# Lecture notes: designing a nanobody against a DUF2283 domain-containing protein

Target, a bacterial DUF2283 domain-containing protein: MNEITLTIHADEGHGWLYITNEQMVEYGLSKDDFSKFSYYDDEGVYAEEDVDASKVIDAVTNKGISIAFEEIAVEGLSPIRELKRTGS

Starting nanobody, numbered sequentially along the chain: EVQLQESGGGLVQAGGSLRLSCAASGSLDNVFLAGWYRQAPGKQREVVAVILGGGKASYVDSVKGRFTISRDNAKNTVYLQMNSLKPEDTAVYYCNVVQRRSRGGTEWGKGTLVTVSS

Co-folded model of the target and the binder:
């Protein structure tokens, strides 16, 4: 089974699962699939842990692709919170 | 760092059921994601099921409708209920958690062996 690595970004209060624009195209997702709780930058979406991350995981696993998870955490509040939100 | 201990594996005939348990040494309240993974002989470890902090679960297609991941935060335990087992489910099963605030990375334990005979 093919495998991809997805990165979990966390701060002291929240976590987000990152998916790139290229991966969204490959797995049949777009920014419109994500709620107002997620954020985006020029390269992808930070899918919010409770509402949106499962959408990413489902899209990848529905294609028969396995996922390895890596984590990046910061102290205090993440710069992710300064980005634009999805689902406006 | 949270330590994990898998249990509940064994030998079972095809069509049978098993429930795997993953006991955590600390609280699961700060967990982004808990997951069950499996590694069959000669294959890479692969994700089987994950459950997010809010309770939503995701499964690989080969186990949908047969396996259920759950957790009990009061017992600091993650479960995998495996029904309608098939010989291709034979593997060593591992659990893992990803905490929101952590140095990252976990050491994989020894896992629990599930053998499904035809």
């Amino acid at each position: 089974m093919n495998e991809i690595t997805l990165t979990i970004h966390a701060d002291e209060g929240h976590g987000w699962l990152y998916i790139t624009n290229e991966q969204m195209v490959e797995y049949g997702l777009s920014k419109d699939d994500f709620s107002k709780f997620s954020y985006y930058d020029d390269e992808g979406v930070y899918a919010e842990e409770d509402v949106d991350a499962s959408k990413v995981i489902d899209a990848v696993t529905n294609k028969g692709i396995s996922i390895a998870f890596e984590e990046i955490a910061v102290e205090g509040l993440s710069p992710i919170r300064e980005l634009k939100r999805t689902g406006s | 760092e949270v330590q994990l201990q898998e249990s509940g594996g064994g030998l079972v005939q095809a069509g049978g059921s098993l429930r795997l348990s993953c006991a955590a040494s600390g609280s699961l309240d700060n967990v982004f994601l808990a997951g069950w993974y499996r590694q069959a002989p000669g294959k890479q470890r692969e994700v089987v099921a994950v459950i997010l902090g809010g309770g939503k679960a995701s499964y690989v297609d080969s186990v949908k409708g047969r396996f259920t991941i759950s957790r009990d935060n009061a017992k600091n335990t993650v479960y995998l209920q495996m029904n309608s087992l098939k010989p291709e489910d034979t593997a060593v099963y591992y659990c893992n958690v990803v905490q929101r605030r952590s140095r990252g990375g976990t050491e994989w334990g020894k896992g629990t062996l599930v053998t499904v005979s035809s």

Every structure and binding outcome below was computed, not measured, and any of them could be mistaken.

## 1. K56D

The first candidate carried the mutation K56D in CDR2 of the starting nanobody, which served as the first incumbent. By the score it was inferior, so the incumbent stayed. The binder's Lys56 had made a side-chain hydrogen bond to the backbone of the target's Val51 and had packed against the target's Ser54, both at the start of a helix. Asp56 kept only the Ser54 contact. A likely reason is charge: the mutation put a negative side chain close to the target's own acidic Asp50.

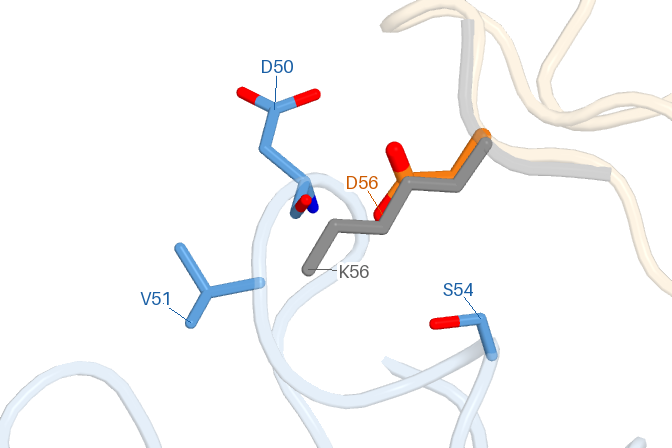
Close-up of K56D, with the old Lys56 side chain in gray, the new Asp56 in orange, and the target's Asp50, Val51 and Ser54 in blue. Only one of the repeated predictions is pictured each time, with dashes for its possible hydrogen bonds; the text follows the consensus of the predictions, so the two can differ.

## 2. Q99R

This candidate changed CDR3 of the same incumbent through the mutation Q99R. Computed binding stayed level, and the mutation was not carried forward. The binder's Gln99 had made only a marginal contact with Glu71, on a strand of the target, and Arg99 did no more. Opposite charges can attract, but no salt bridge between Arg99 and Glu71 appeared in the model. The side chain probably sat too far out to matter much, whatever its charge.

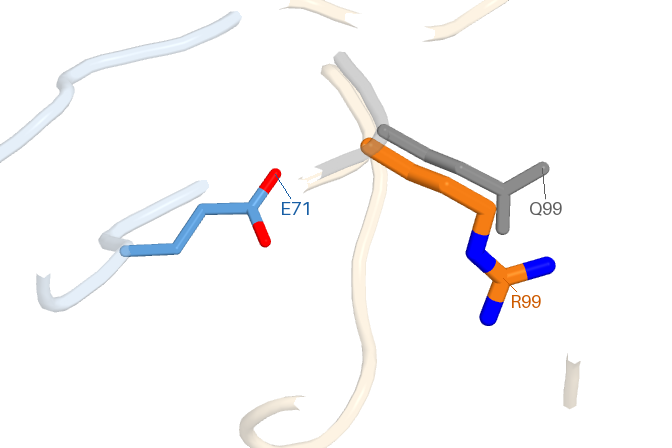
Close-up of Q99R, showing the binder's residue 99 before and after the change, near the target's Glu71.

## 3. L52Y

Here the mutation was L52Y, in CDR2. The candidate was much less likely to bind, by the model, and the incumbent stood. The binder's Leu52 had rested on Ala53 and Ser54 of the target's helix, a greasy side chain against two small residues. With Tyr52 the model could not settle on a trustworthy arrangement, so there are no new contacts to compare. One plausible inference is that the tyrosine ring was too large for the space leucine had filled.

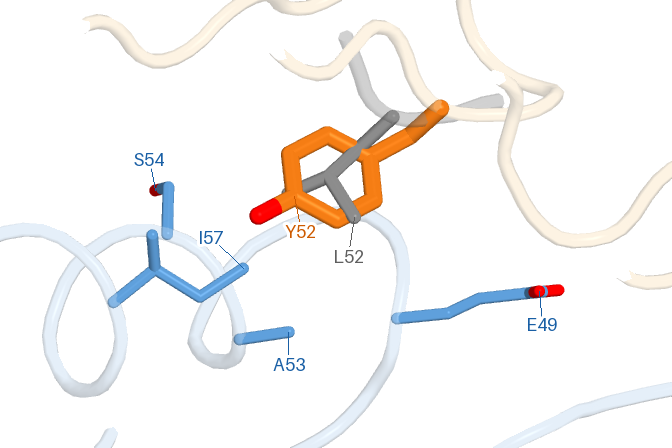
Close-up of L52Y, showing the binder's residue 52 before and after, with the target's Glu49, Ala53, Ser54 and Ile57.

## 4. F32H + S58Y + V98I

Three mutations came together in this candidate: F32H in CDR1, S58Y in CDR2 and V98I in CDR3. Together they were expected to hurt binding badly, and none was kept. In the incumbent, Phe32 lay against the target's Ile8, Gly15, Trp16, Leu17 and Glu49. Ser58 touched the target's Ile57 and hydrogen-bonded to its Asp58, while Val98 packed against its Ile8 and Glu71. The new complex was not modelled reliably, so its contacts cannot be read. Histidine is more polar than phenylalanine and tyrosine far bulkier than serine, but this trial cannot say which mutation did the damage.

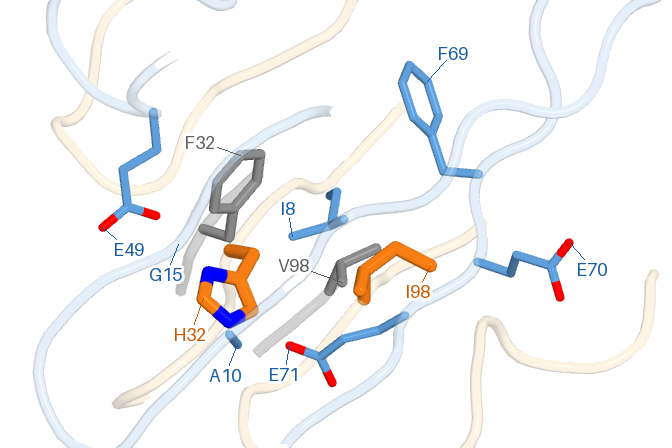
Close-up of F32H and V98I, showing both binder positions before and after, with the target's Ile8, Ala10, Gly15, Glu49, Phe69, Glu70 and Glu71.

## 5. S58G + R101I + G104V

The next candidate combined S58G in CDR2 with R101I and G104V in CDR3. Computed binding went down sharply, leaving the incumbent in place. Before the change, the binder's Ser58 met the target's Ile57 and Asp58, and Arg101 packed against the target's Glu12. Gly104 had no lasting contact with the target. Once more the model offered no dependable pose. Glycine removed the serine hydroxyl and isoleucine removed a positive charge, but the blame cannot be divided from this result alone.

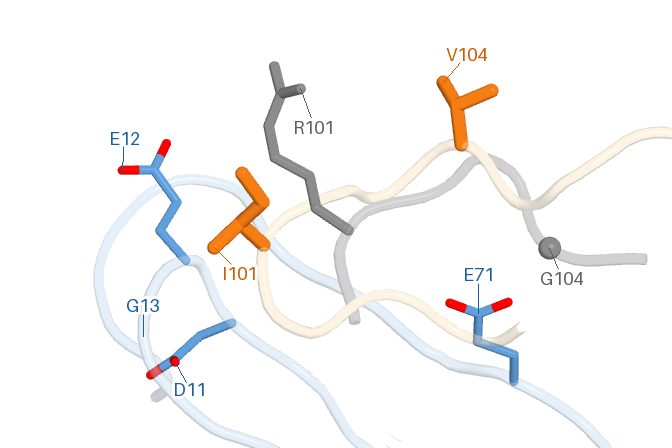
Close-up of R101I and G104V, showing both binder positions before and after, with the target's Asp11, Glu12, Gly13 and Glu71.

## 6. K56R

This candidate returned to CDR2 with the single mutation K56R. It scored about even with the incumbent, which was retained. The binder's Lys56 had used its side chain to hydrogen-bond to the backbone of the target's Val51. Arg56 bonded instead to the backbone of the neighboring Asp50, and the packing on the target's Ser54 remained. Both side chains are long and positively charged, which probably explains why one could stand in for the other beside this acidic stretch.

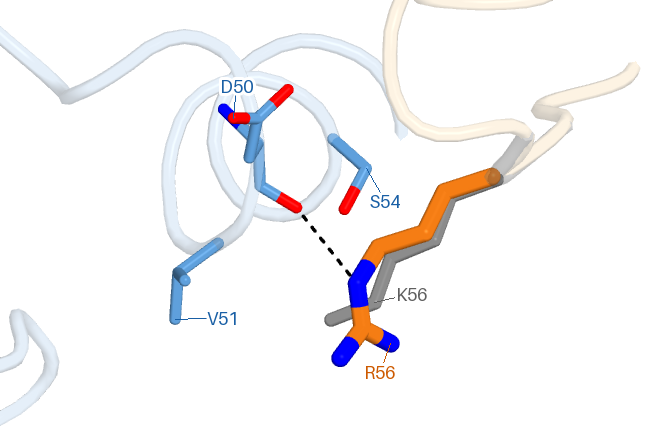
Close-up of K56R, showing the binder's residue 56 before and after, with the target's Asp50, Val51 and Ser54.

## 7. R101S

In CDR3, the mutation R101S replaced a long, charged side chain with a short, polar one. The candidate was superior by the score and became the new incumbent. The binder's Arg101 had packed against the target's Glu12, whereas Ser101 made only a glancing contact with the target's Ala73. Other binder residues gained: Leu33 now also packed on the target's Ile8, Arg100 reached its Ala10, and the side chain of Tyr37 hydrogen-bonded to the backbone of its Ile67. The smaller residue may have let the surrounding loop settle closer, though that is an inference.

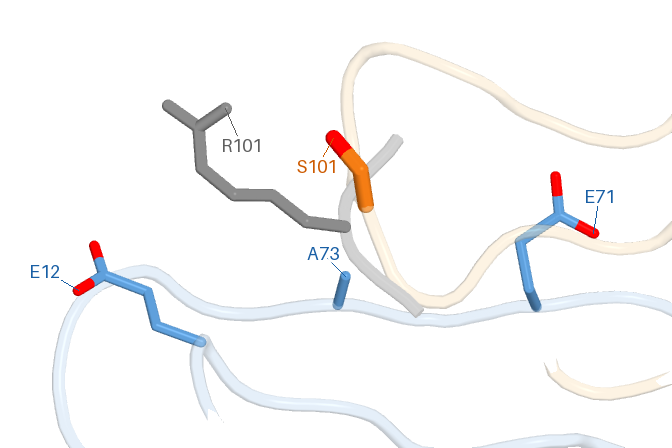
Close-up of R101S, showing the binder's residue 101 before and after, with the target's Glu12, Glu71 and Ala73.

## 8. S58G

Built on the new incumbent, this candidate carried S58G alone. It was predicted to weaken binding severely, and the mutation was dropped. The binder's Ser58 had packed on the target's Ile57 and hydrogen-bonded to Asp58 on the same helix. Glycine has no side chain with which to do either, a likely cause of the loss, although the new pose was too uncertain to inspect. The same mutation had appeared in the S58G + R101I + G104V candidate. This result suggests that it could have been enough to sink that one, without clearing its two partners.

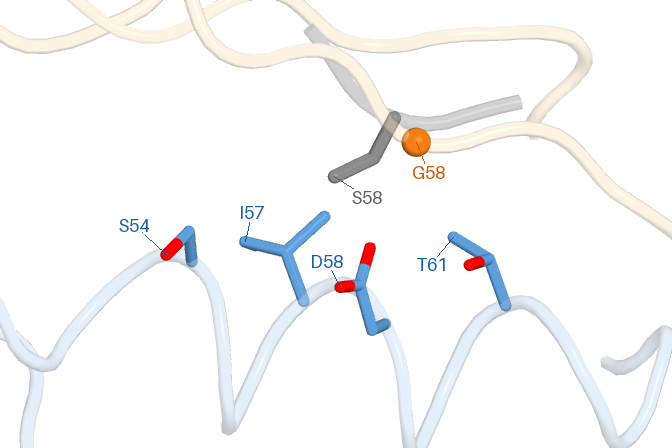
Close-up of S58G, showing the binder's residue 58 before and after, with the target's Ser54, Ile57, Asp58 and Thr61.

## 9. L52W

The mutation L52W placed the largest natural side chain in the middle of CDR2. By the model, this candidate was far less likely to bind than the incumbent, which remained unchanged. The binder's Leu52 had been packing on the target's Ala53 and Ser54, and no reliable pose emerged with Trp52. Like L52Y, this mutation swapped leucine for a big aromatic ring. Both results fit the inference that space is short here.

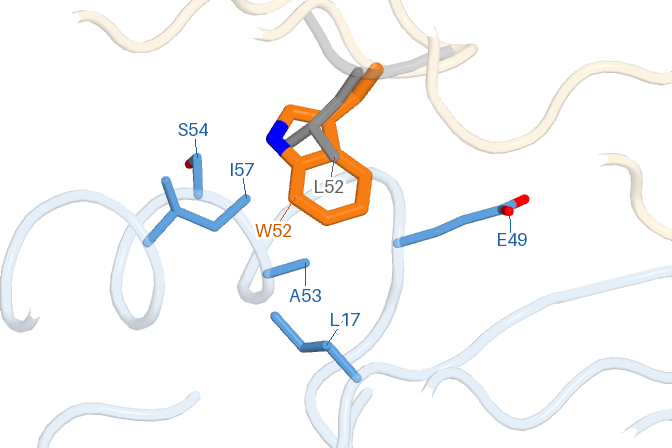
Close-up of L52W, showing the binder's residue 52 before and after, with the target's Leu17, Glu49, Ala53, Ser54 and Ile57.

## 10. F32S

This candidate tested CDR1 with F32S. The mutation was expected to hurt binding greatly, and the incumbent held. The binder's Phe32 had covered the target's Ile8, Gly15, Trp16, Leu17 and Glu49, but Ser32 only grazed Ile8 and Glu49. Elsewhere, the binder's Gly54 gained a backbone hydrogen bond to the target's Asp50. Tyr37 lost its bond to the backbone of Ile67, and Thr106 lost its backbone bond to Glu71. The simplest inference is that a small, polar serine cannot replace a broad, greasy ring beside Trp16 and Leu17.

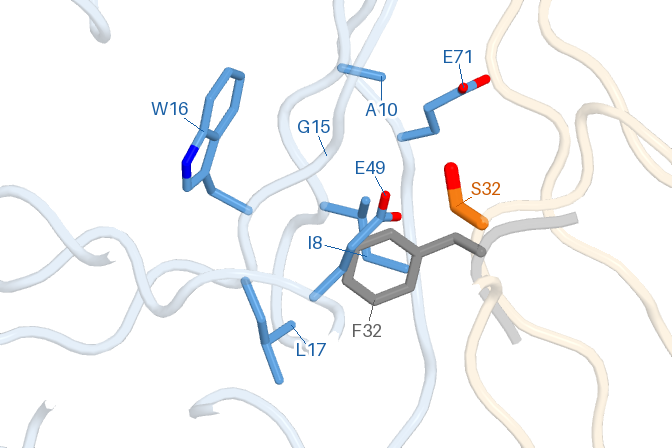
Close-up of F32S, showing the binder's residue 32 before and after, with the target's Ile8, Ala10, Gly15, Trp16, Leu17, Glu49 and Glu71.

## 11. G105L

In CDR3, G105L gave a side chain to a residue that had none. Computed binding went down, and the candidate was set aside. The binder's Gly105 had made a backbone hydrogen bond to the target's Glu71. Leu105 lost that bond and packed against Glu71 instead, while the bonds from Tyr37 to Ile67 and from the backbone of Thr106 to Glu71 also disappeared. A greasy side chain is probably a poor partner for a charged glutamate.

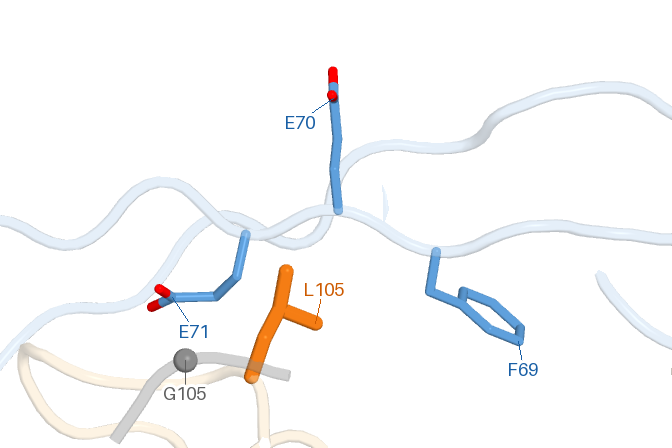
Close-up of G105L, showing the binder's residue 105 before and after, with the target's Phe69, Glu70 and Glu71.

## 12. T106R

The neighboring CDR3 position was changed by T106R. The candidate was inferior by the score, so Thr106 was kept. This threonine had hydrogen-bonded to the target's Glu71 through both its backbone and its side chain. Arg106 instead used its side chain to bond to the backbone of the target's Phe69, and it also packed on that residue. The binder's Tyr59 gained a backbone bond to the target's Thr61, while Tyr37 lost its bond to Ile67. Arginine's extra bulk may have cost more than its new contacts returned.

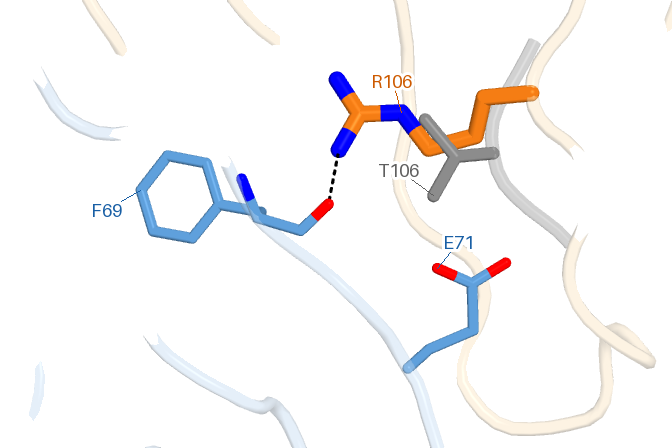
Close-up of T106R, showing the binder's residue 106 before and after, with the target's Phe69 and Glu71.

## 13. L33Q

The mutation L33Q, in CDR1, exchanged a greasy side chain for a polar one. It was predicted to weaken binding by a large margin, and the incumbent carried on. The binder's Leu33 had packed on the target's Ile8 and Phe69, of which Gln33 kept only Phe69. Nearby, the binder's Phe32 lost Gly15 and Trp16. New contacts from Gln44 to the target's Met1 and from Val47 to its Thr61 did not make up for this. Glutamine's polarity probably suited this greasy patch poorly.

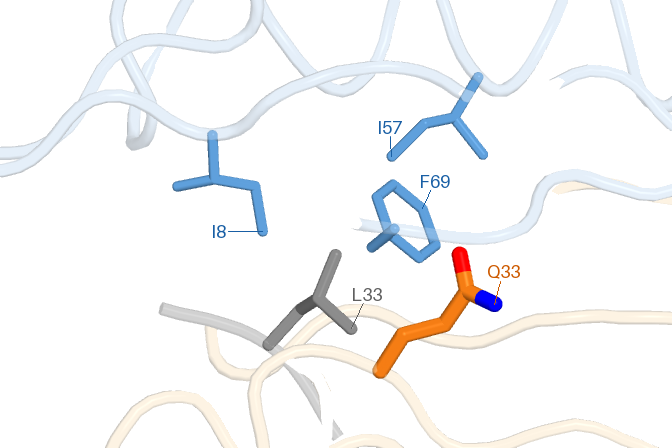
Close-up of L33Q, showing the binder's residue 33 before and after, with the target's Ile8, Ile57 and Phe69.

## 14. S58N

This CDR2 candidate carried S58N. It was less likely to bind, by the model, and Ser58 stayed. Locally the contacts looked richer: Asn58 kept the target's Ile57 and Asp58 and added packing and hydrogen bonds to Ser54. Farther away, the binder lost Tyr37's bond to Ile67, Arg100's packing on Ala10 and Thr106's backbone bond to Glu71. The contacts at position 58 do not explain the result; the distant losses might.

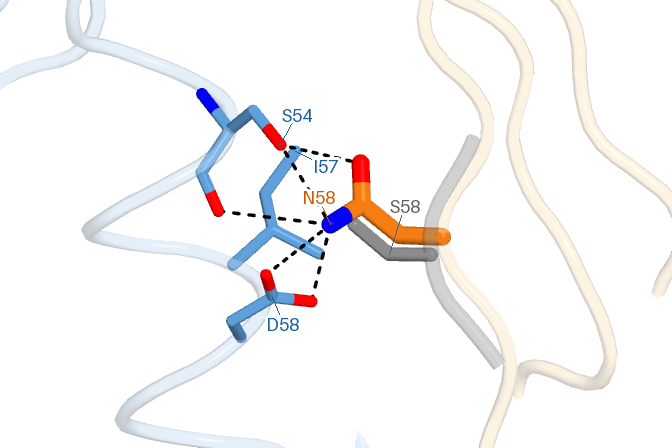
Close-up of S58N, showing the binder's residue 58 before and after, with the target's Ser54, Ile57 and Asp58.

## 15. T106Y

Position 106 in CDR3 now received a large aromatic residue through T106Y. Computed binding fell heavily, and the mutation was rejected. Tyr106 had no lasting contact with the target, so both of Thr106's hydrogen bonds to Glu71 were gone. Tyr37's bond to Ile67 and Arg100's packing on Ala10 went too. As with T106R, the side chain was probably too bulky for this spot.

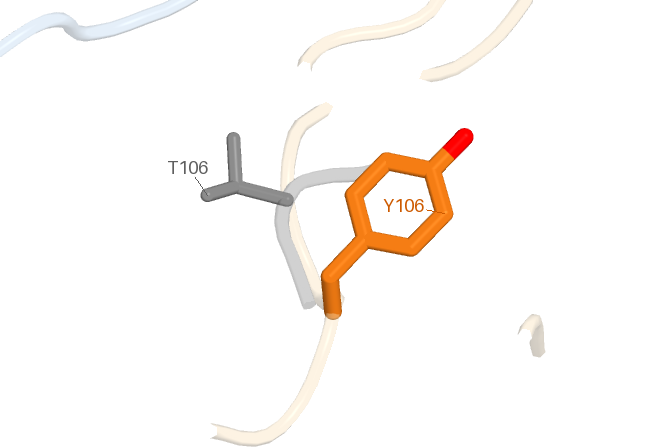
Close-up of T106Y, with the old binder laid onto the new pose and no target residue close enough to be drawn.

## 16. T106N

The mutation T106N kept the side chain at this CDR3 position small and polar. It was predicted to strengthen binding, and the candidate became the incumbent. Asn106 gave up Thr106's bonds to the target's Glu71, but its side chain hydrogen-bonded to the backbone of the target's Phe69. The binder's Ser101 also gained a backbone bond to Glu71. Asparagine probably succeeded by offering polarity without the bulk of arginine or tyrosine.

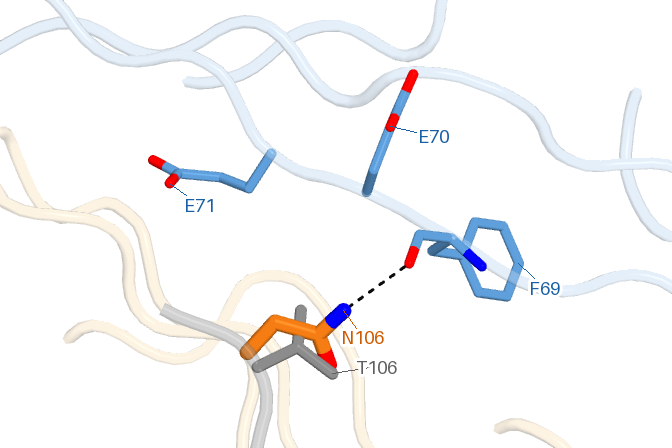
Close-up of T106N, showing the binder's residue 106 before and after, with the target's Phe69, Glu70 and Glu71.

## 17. V31L + S58T + S102V

This candidate joined V31L in CDR1, S58T in CDR2 and S102V in CDR3. The set was superior by the score and replaced the incumbent. Residue 31 had no lasting target contact before or after. Thr58 lost Ser58's hydrogen bond to the target's Asp58 but packed on that residue and on Ser54. Val102 packed on the target's Ala73, Val74 and Glu75, which Ser102 had only skimmed. Not everything improved: the binder's Leu52 lost Ala53 and Lys64 lost its bond to Asn62. Valine's greasy side chain plausibly suits Ala73 and Val74, but the gain belongs to the set, not to any one mutation.

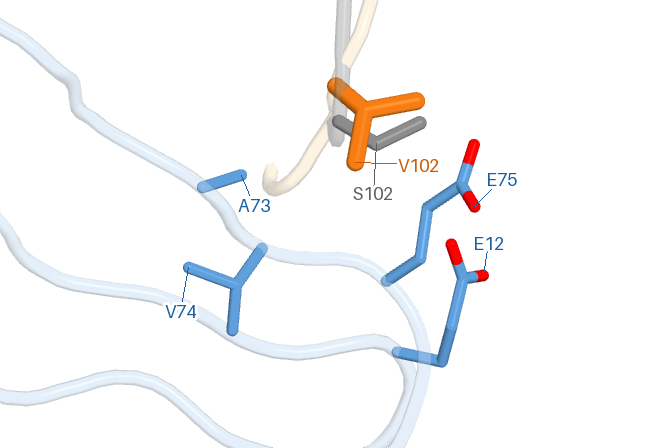
Close-up of S102V, showing the binder's residue 102 before and after, with the target's Glu12, Ala73, Val74 and Glu75.

## 18. L33Y

In CDR1, L33Y put a tyrosine where Leu33 had packed on the target's Ile8 and Phe69. The candidate was expected to bind far more weakly, and the incumbent was left as it was. No trustworthy pose was available for Tyr33, so its contacts remain unknown. Tyrosine is both larger and more polar than leucine, and either property could have been the problem.

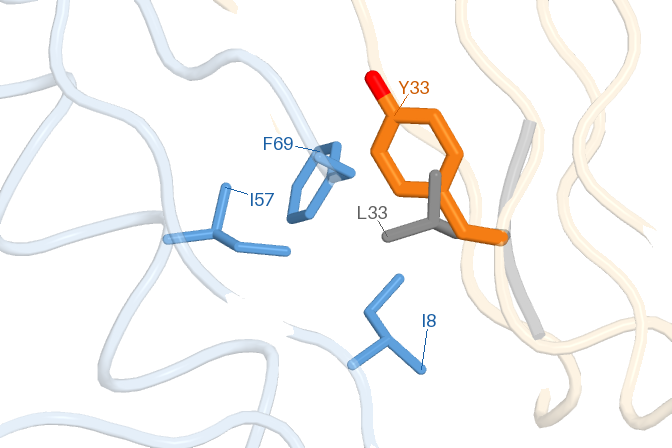
Close-up of L33Y, showing the binder's residue 33 before and after, with the target's Ile8, Ile57 and Phe69.

## The overall best

The best design was the V31L + S58T + S102V candidate, which also carried R101S and T106N from earlier rounds. Its computed binding was far above that of the starting nanobody, and its interface was modelled with confidence.

Final nanobody: EVQLQESGGGLVQAGGSLRLSCAASGSLDNLFLAGWYRQAPGKQREVVAVILGGGKATYVDSVKGRFTISRDNAKNTVYLQMNSLKPEDTAVYYCNVVQRSVRGGNEWGKGTLVTVSS

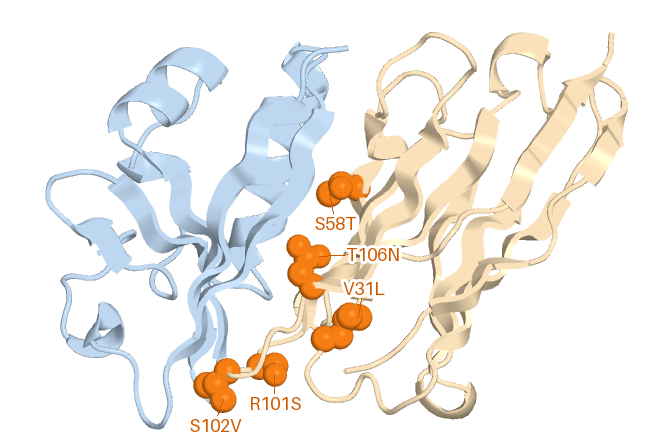
The whole final complex, with the target in pale blue, the binder in pale orange, and the side chains that differ from the start as orange spheres.

## What this target wants from a binder

The predictions favor a greasy core from CDR1. Position 32 wants phenylalanine against the target's Ile8, Trp16 and Leu17: serine failed there alone, and histidine only as part of a failed set. Position 33 wants leucine against Ile8 and Phe69, not glutamine or tyrosine.

In CDR2, position 52 favors leucine over large aromatic rings. Position 56 suits a positive side chain, lysine or arginine, and aspartate should be avoided beside the target's acidic Asp50. Position 58 needs a small side chain rather than none. Serine served well and threonine was accepted within a winning set, while glycine and asparagine were both predicted to do worse.

In CDR3, small residues did well. Serine beat arginine at 101, glycine beat leucine at 105, and a compact polar residue, best of all asparagine, suited 106, where arginine and tyrosine did not. Valine at 102 looks promising against Ala73 and Val74, though it was never tested alone. Arg100 forms a salt bridge with the target's Glu49 in the final model and seems worth keeping, but no mutation tested it. Position 99 appears tolerant, since arginine there changed little.

The broader lesson is to match the greasy patches with side chains that fit, keep positive charge near the acidic ones, and distrust bulk in tight places. More contacts did not always mean better predicted binding, as S58N showed.